# Editing a minibinder against a bacterial pyrimidine/purine nucleoside phosphorylase

The target was a bacterial pyrimidine/purine nucleoside phosphorylase.

Target sequence: MSSFPIQFTGVTVTAKANVYFDGNVVSHIVAFPDGTRKTLGLIRPGSYHFGTSAAERMEIVAGSCRVTLDREIVTNEYAAGSHFDVPAHSGFTIEVKEGITEYICSYLS

Starting binder: GVEEEEVEIEGYRIRIRVQSQDLLGEAWYSATAYLKRSDDDDDDDIQILSMPGPPSREAVIREIISQARYFLRNQ

The two are predicted to dock like this:
């Protein structure tokens, strides 16, 4: 079996980026015809704390990271092809040791 | 656009920066909370929390204040 890069067609991408942590985390919003939204993002080395309003799924497309969910003490590692979920009204800390980690974030309601 | 305000949370001075974008006629807001370390230089501020948010400026501000309060109480 072959794997293919994840691709979206028929979407609208906002050219202005969301910029966090002095440019070390950046993303673009992708809008789908059905009204759902995702973000595609890049994370440079560092440790970053994000909060959630809606529950989120973070899919790792490239690179790797270490993630600790708020209110938990366990840190898990995620590499390309894996994901983690974050509850609504919560958050997570994501650490990238080297290179660039690339992700897709889906907002779950 | 980008807008900022300062609030006090749990005895800390917190700068909240809100970014907005228009996406297919709906707004998308994100916010970042910074802990103020110096009265005269935002460069010393520490980002404690960022979040993508709901399509309402008021809602993203309420949420980030709530989560910042929780984070600061549990430090």
């Amino acid at each position: 079996m072959s794997s293919f890069p994840i691709q979206f067609t028929g979407v609208t991408v906002t050219a202005k980026a969301n910029v966090y942590f002095d440019g070390n985390v950046v993303s673009h919003i992708v809008a789908f015809p059905d009204g759902t939204r995702k973000t595609l993002g890049l994370i440079r080395p560092g440790s970053y704390h994000f909060g959630t309003s809606a529950a989120e799924r973070m899919e790792i497309v490239a690179g790797s990271c270490r993630v600790t969910l708020d209110r938990e003490i366990v840190t898990n590692e995620y590499a390309a092809g894996s994901h983690f979920d974050v509850p609504a009204h919560s958050g997570f800390t994501i650490e990238v040791k080297e290179g660039i980690t690339e992700y897709i974030c889906s907002y779950l309601s | 656009g980008v807008e900022e305000e300062e609030v006090e949370i749990e005895g800390y001075r917190i700068r909240i920066r809100v970014q907005s974008q228009d996406l297919l006629g709906e707004a998308w807001y994100s916010a970042t909370a910074y802990l103020k370390r110096s009265d005269d230089d935002d460069d010393d501020d520490i980002q404690i929390l960022s979040m993508p948010g709901p399509p309402s400026r008021e809602a993203v501000i309420r949420e980030i204040i709530s989560q910042a309060r929780y984070f600061l109480r549990n430090q």

All structures and outcomes here were computed, and none was checked by experiment.

1. With W28→F and S50→A, the binder was predicted to bind about as avidly as the incumbent, the starting design, which stayed. On the binder's third strand, F28 still touched target I29 but lost tryptophan's contact with R37. On the fourth, A50 preserved serine's contacts with target Y20, F21 and F50 and its backbone hydrogen bonds to H49 and G51, suggesting that the hydroxyl was dispensable.

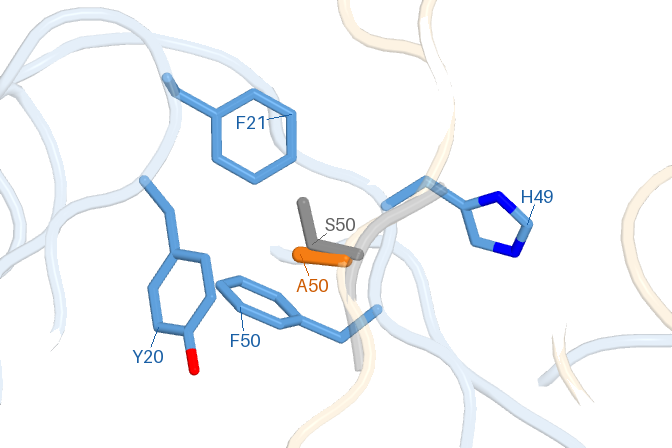
S50→A beside target Y20, F21, H49 and F50, with the old side chain gray, the new orange and the target blue. In every panel, a dashed line is a polar contact in that particular model; the discussion ignores those that don't recur across predictions.

2. Predicted binding for the M51→Q, P55→A variant was weaker than for the incumbent, so it was dropped. The variant could not be placed reliably on the target. M51, on the fourth strand, had lain against target G51, while loop residue P55 had no consistent partner. Losing a hydrophobic contact was a plausible but unproven cause.

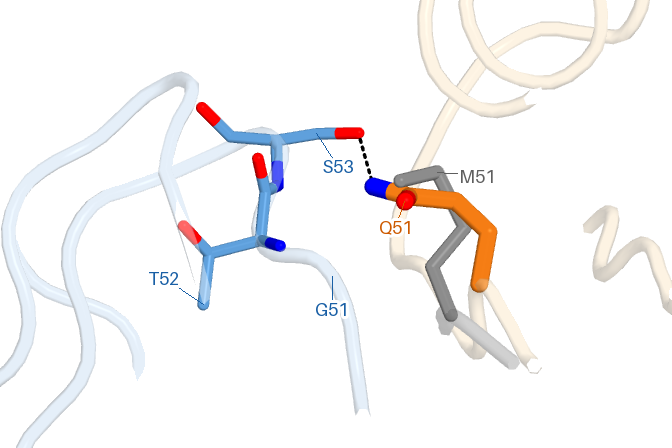
M51→Q with target G51, T52 and S53.

3. L23→F with Y70→F was expected to impair binding severely and was discarded. Its placement was also uncertain. L23, on the second strand, had nestled against target I29, A31 and R37, where a rigid ring might not fit. The helix edit removed the hydroxyl from Y70, which had hydrogen-bonded to target R71. Either could have mattered.

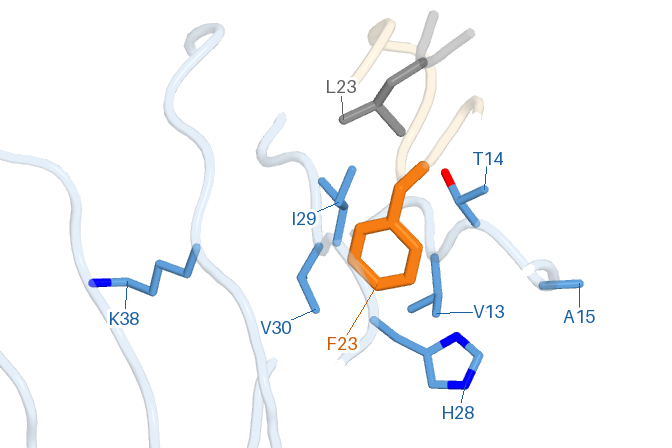
L23→F, overlaid on the earlier pose, with target V13, T14, A15, H28, I29, V30 and K38.

4. Q19→Y with E63→L, set against the incumbent, bound far more weakly in the prediction and was rejected. No dependable bound arrangement emerged. Q19, on the second strand, had hydrogen-bonded to the backbone of target V19, and helix residue E63 to target H89. Leucine's side chain cannot form such bonds, but the tyrosine could also have been responsible.

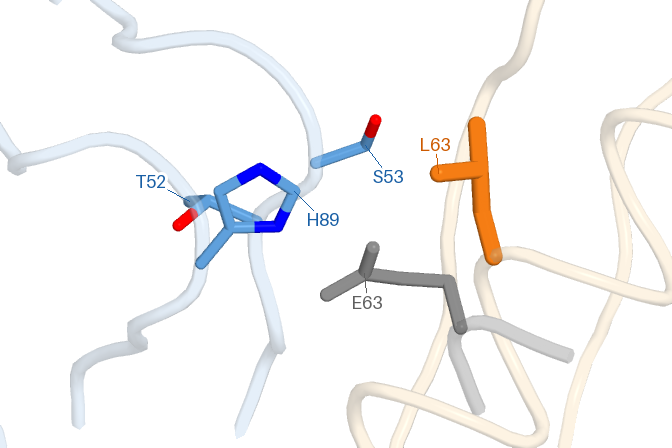
E63→L with target T52, S53 and H89.

5. The S50→A, E63→D variant was a stronger predicted binder and became the incumbent. A50 again retained serine's contacts. The shorter D63 kept the hydrogen bond to target H89 and added one to S53, while the binder's Q19 and Q21 lost bonds to the target backbone. Since S50→A had brought no net gain in round 1, a better-placed carboxylate was the likelier explanation, though neither edit was tried alone.

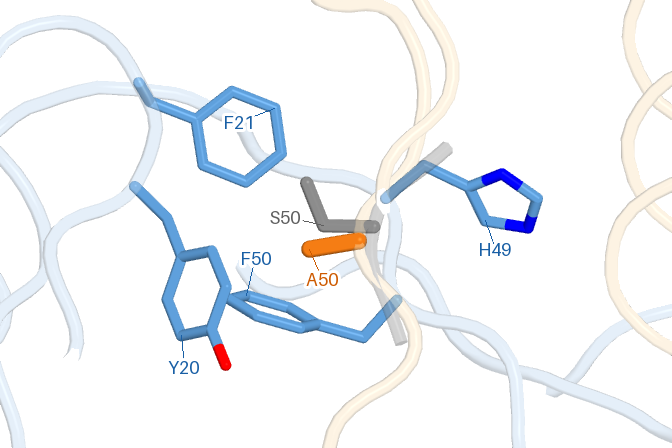
S50→A with target Y20, F21, H49 and F50.

6. With P54→E and V60→F, the modelled binder held the target less avidly, and the incumbent stayed. Loop residue P54 had rested against target Y107, whereas glutamate lay against S53. Helix position 60 only grazed target S53 with either side chain. Proline fits well against aromatic rings and stiffens loops, so its removal may have been the cost.

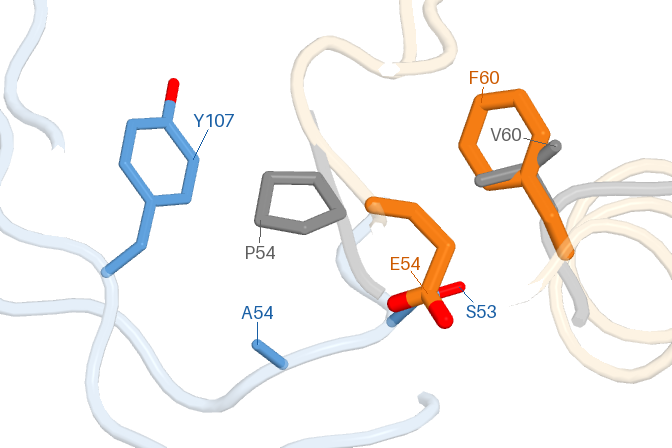
P54→E and V60→F with target S53, A54 and Y107.

7. Computed binding strength for the E26→S, T32→Q variant seemed level with the incumbent, and neither third-strand edit was kept. S26 replaced a salt bridge to target R37 with a hydrogen bond. Q32 maintained contact with target Y20 and reached the backbone of V19. The changes may have cancelled, or both may have mattered little.

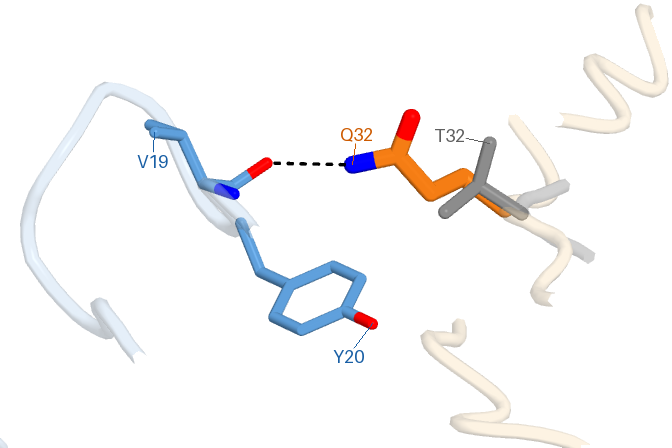
T32→Q with target V19 and Y20.

8. Q47→N with Y70→F made little difference to predicted binding, leaving the incumbent in place. On the fourth strand, the shorter amide still touched target F21 and hydrogen-bonded to its backbone. F70 stayed against target D70 but lost R71. The apparent tolerance of F70 here made L23→F the likelier cause of the loss in round 3.

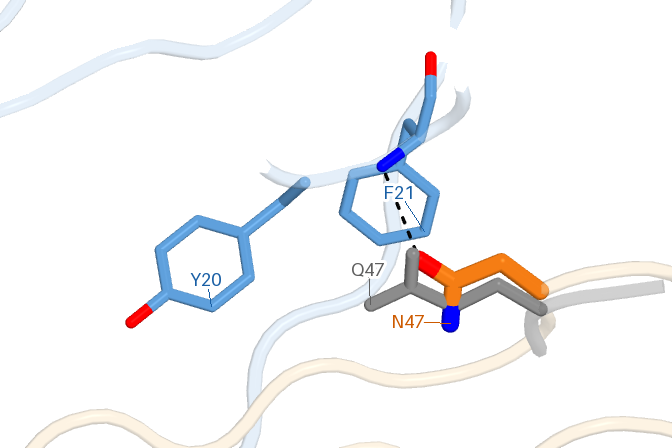
Q47→N with target Y20 and F21.

9. The P54→R, F71→N variant came out far weaker than the incumbent in computed binding and was set aside. R54 hydrogen-bonded to target S53 but gave up Y107, as glutamate had. On the helix, N71 only brushed target H49 and D70, where phenylalanine had sat against H49. Both edits surrendered contact with an aromatic ring, which new polar bonds apparently could not offset.

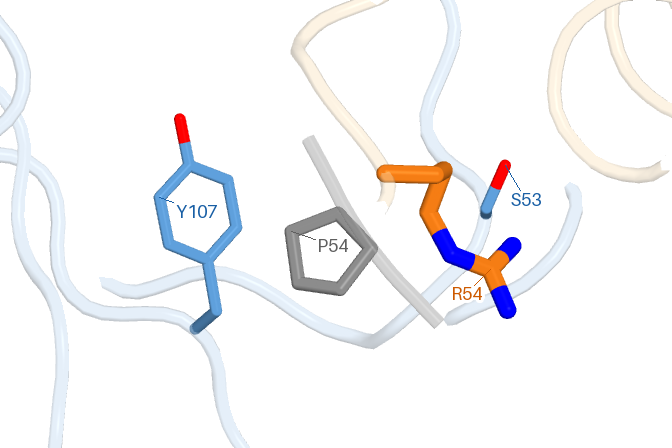
P54→R with target S53 and Y107.

10. The E26→L, P55→Q variant was much the same as the incumbent in predicted binding and was not adopted. L26 scarcely reached target R37, while Q55 made fuller contact with target S53 than proline had. Together with round 7, this suggested that the salt bridge was optional, perhaps because water competes for such charged pairs.

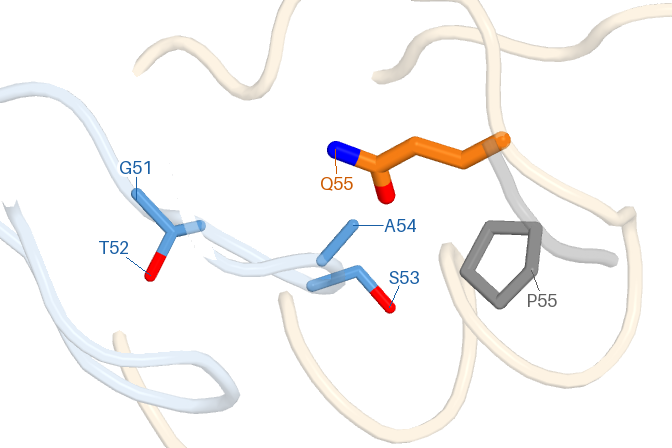
P55→Q with target G51, T52, S53 and A54.

11. With W28→M and Y70→R, the binder was expected to bind less avidly, and both edits were dropped. In the incumbent, W28 spanned target I29, R37, T39 and Y107; the slimmer methionine kept only I29 and R37. R70 exchanged tyrosine's contacts with target D70 and R71 for a positive charge near R71. Reduced burial and charge repulsion were both plausible causes.

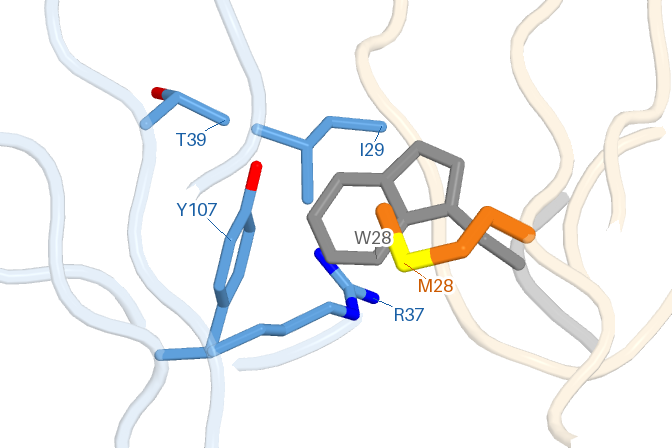
W28→M with target I29, R37, T39 and Y107.

12. Predicted binding strength for the Q47→N, L49→V variant was higher, making it the incumbent. N47 preserved the contacts with target F21. V49, on the same strand, only skimmed target F21, H49 and G51, where leucine had pressed against H49 and F50. The binder's Q67 gained a hydrogen bond to target H49. Round 8 pointed toward valine as the useful edit, perhaps because it favors strands or left room for Q67.

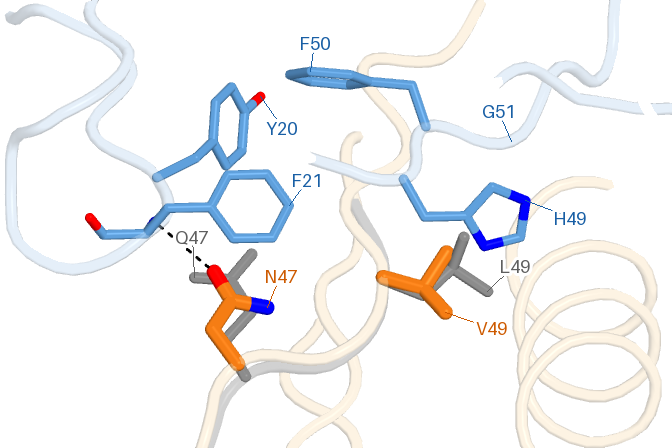
L49→V and Q47→N with target Y20, F21, H49, F50 and G51.

13. I48→A with P52→F probably impaired binding, according to the prediction, and was not kept. Both lay on the fourth strand. A48 sat closer against target F21 than isoleucine had. F52 left proline's partners, target Y20 and F50, for N18, I29, T39 and Y107. Meanwhile the binder's L23, L24 and W28 lost contacts, suggesting that the bulky ring disturbed the fit.

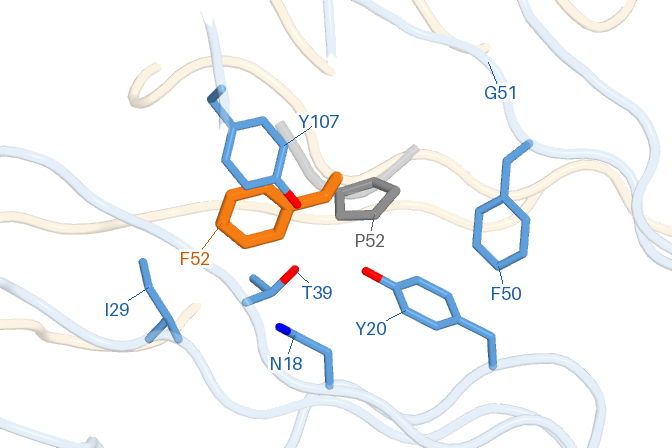
P52→F with target N18, Y20, I29, T39, F50, G51 and Y107.

14. Between the M51→Q, Y70→K variant and the incumbent, the variant was predicted to bind far more weakly and was discarded. Q51 kept target G51 and hydrogen-bonded to S53 but lost T52. K70 abandoned target D70 and R71, just brushing H89. Glutamine at 51 and a positive charge at 70 had each featured in earlier losses, so both remained suspect.

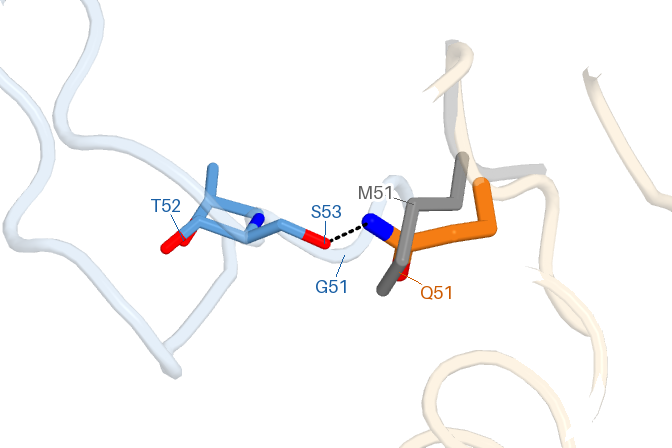
M51→Q with target G51, T52 and S53.

15. The P52→E, A59→E variant was a stronger binder in the modelling and became the incumbent. E52 stayed against target Y20 and formed hydrogen bonds to N18, Y20 and S27, which proline could not supply. On the helix, E59 only lightly met target S53 and H89. A carboxylate suits a cluster of hydrogen-bond donors, so E52 was the probable, though not isolated, source of the gain.

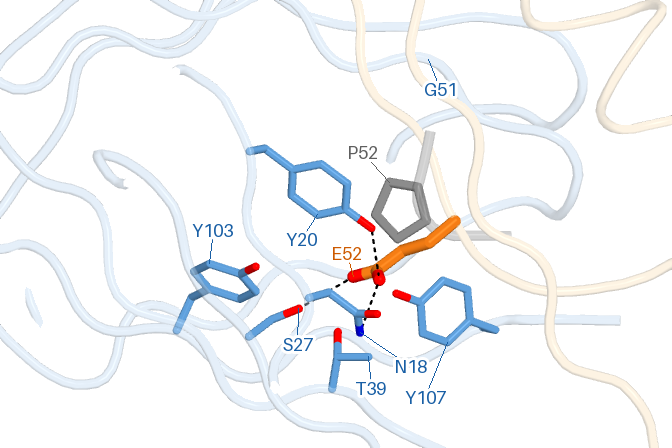
P52→E with target N18, Y20, S27, T39, G51, Y103 and Y107.

16. With V7→L and P55→A, the binder was predicted to bind more avidly, and both edits were carried forward. Position 7, on the first strand, had no lasting target contact before or after. A55 touched target S53 less than proline had, while the binder's M51 gained T52 and S53. Loop relaxation or better internal packing may have helped, but the contacts did not settle it. The result also made M51→Q the likelier problem in round 2.

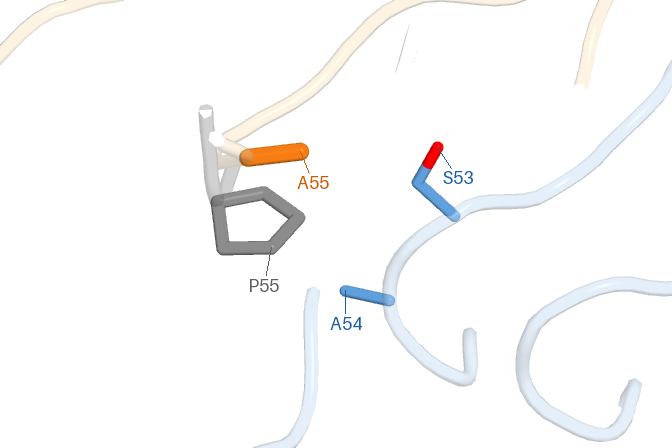
P55→A with target S53 and A54.

That variant was the best overall, with a confidently modelled interface and far stronger predicted binding than the starting design. It carried V7→L, Q47→N, L49→V, S50→A, P52→E, P55→A, A59→E and E63→D.

Final binder: GVEEEELEIEGYRIRIRVQSQDLLGEAWYSATAYLKRSDDDDDDDINIVAMEGPASREEVIRDIISQARYFLRNQ

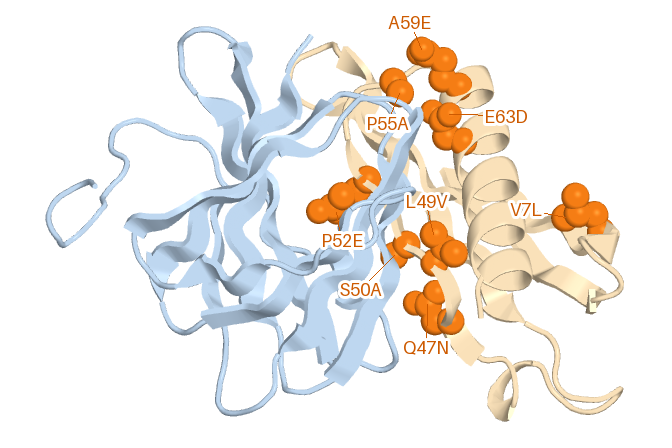
The final complex, with the target pale blue, the binder pale orange and side chains differing from the start as orange spheres.

The predictions favored a binder whose fourth strand paired, through the backbone of position 50, with target H49 and G51. Along that strand they favored an amide at 47 for target F21, valine at 49, a small residue at 50, methionine at 51 and glutamate at 52 for target N18, Y20 and S27. Nearby, the preferred designs kept L23 and an aromatic residue at 28 against target I29, and P54 against Y107. On the helix, they had aspartate at 63 for target S53 and H89, glutamine at 67 for hydrogen bonds, and aromatic rings at 70 and 71 near target H49. Binder positions 26 and 55 appeared tolerant.

The predictions disfavored variants with phenylalanine at 23 or 52, methionine at 28, glutamine at 51, a charge at 54, leucine at 63, a positive charge at 70 or asparagine at 71. Because edits always came in pairs, each preference remained an inference.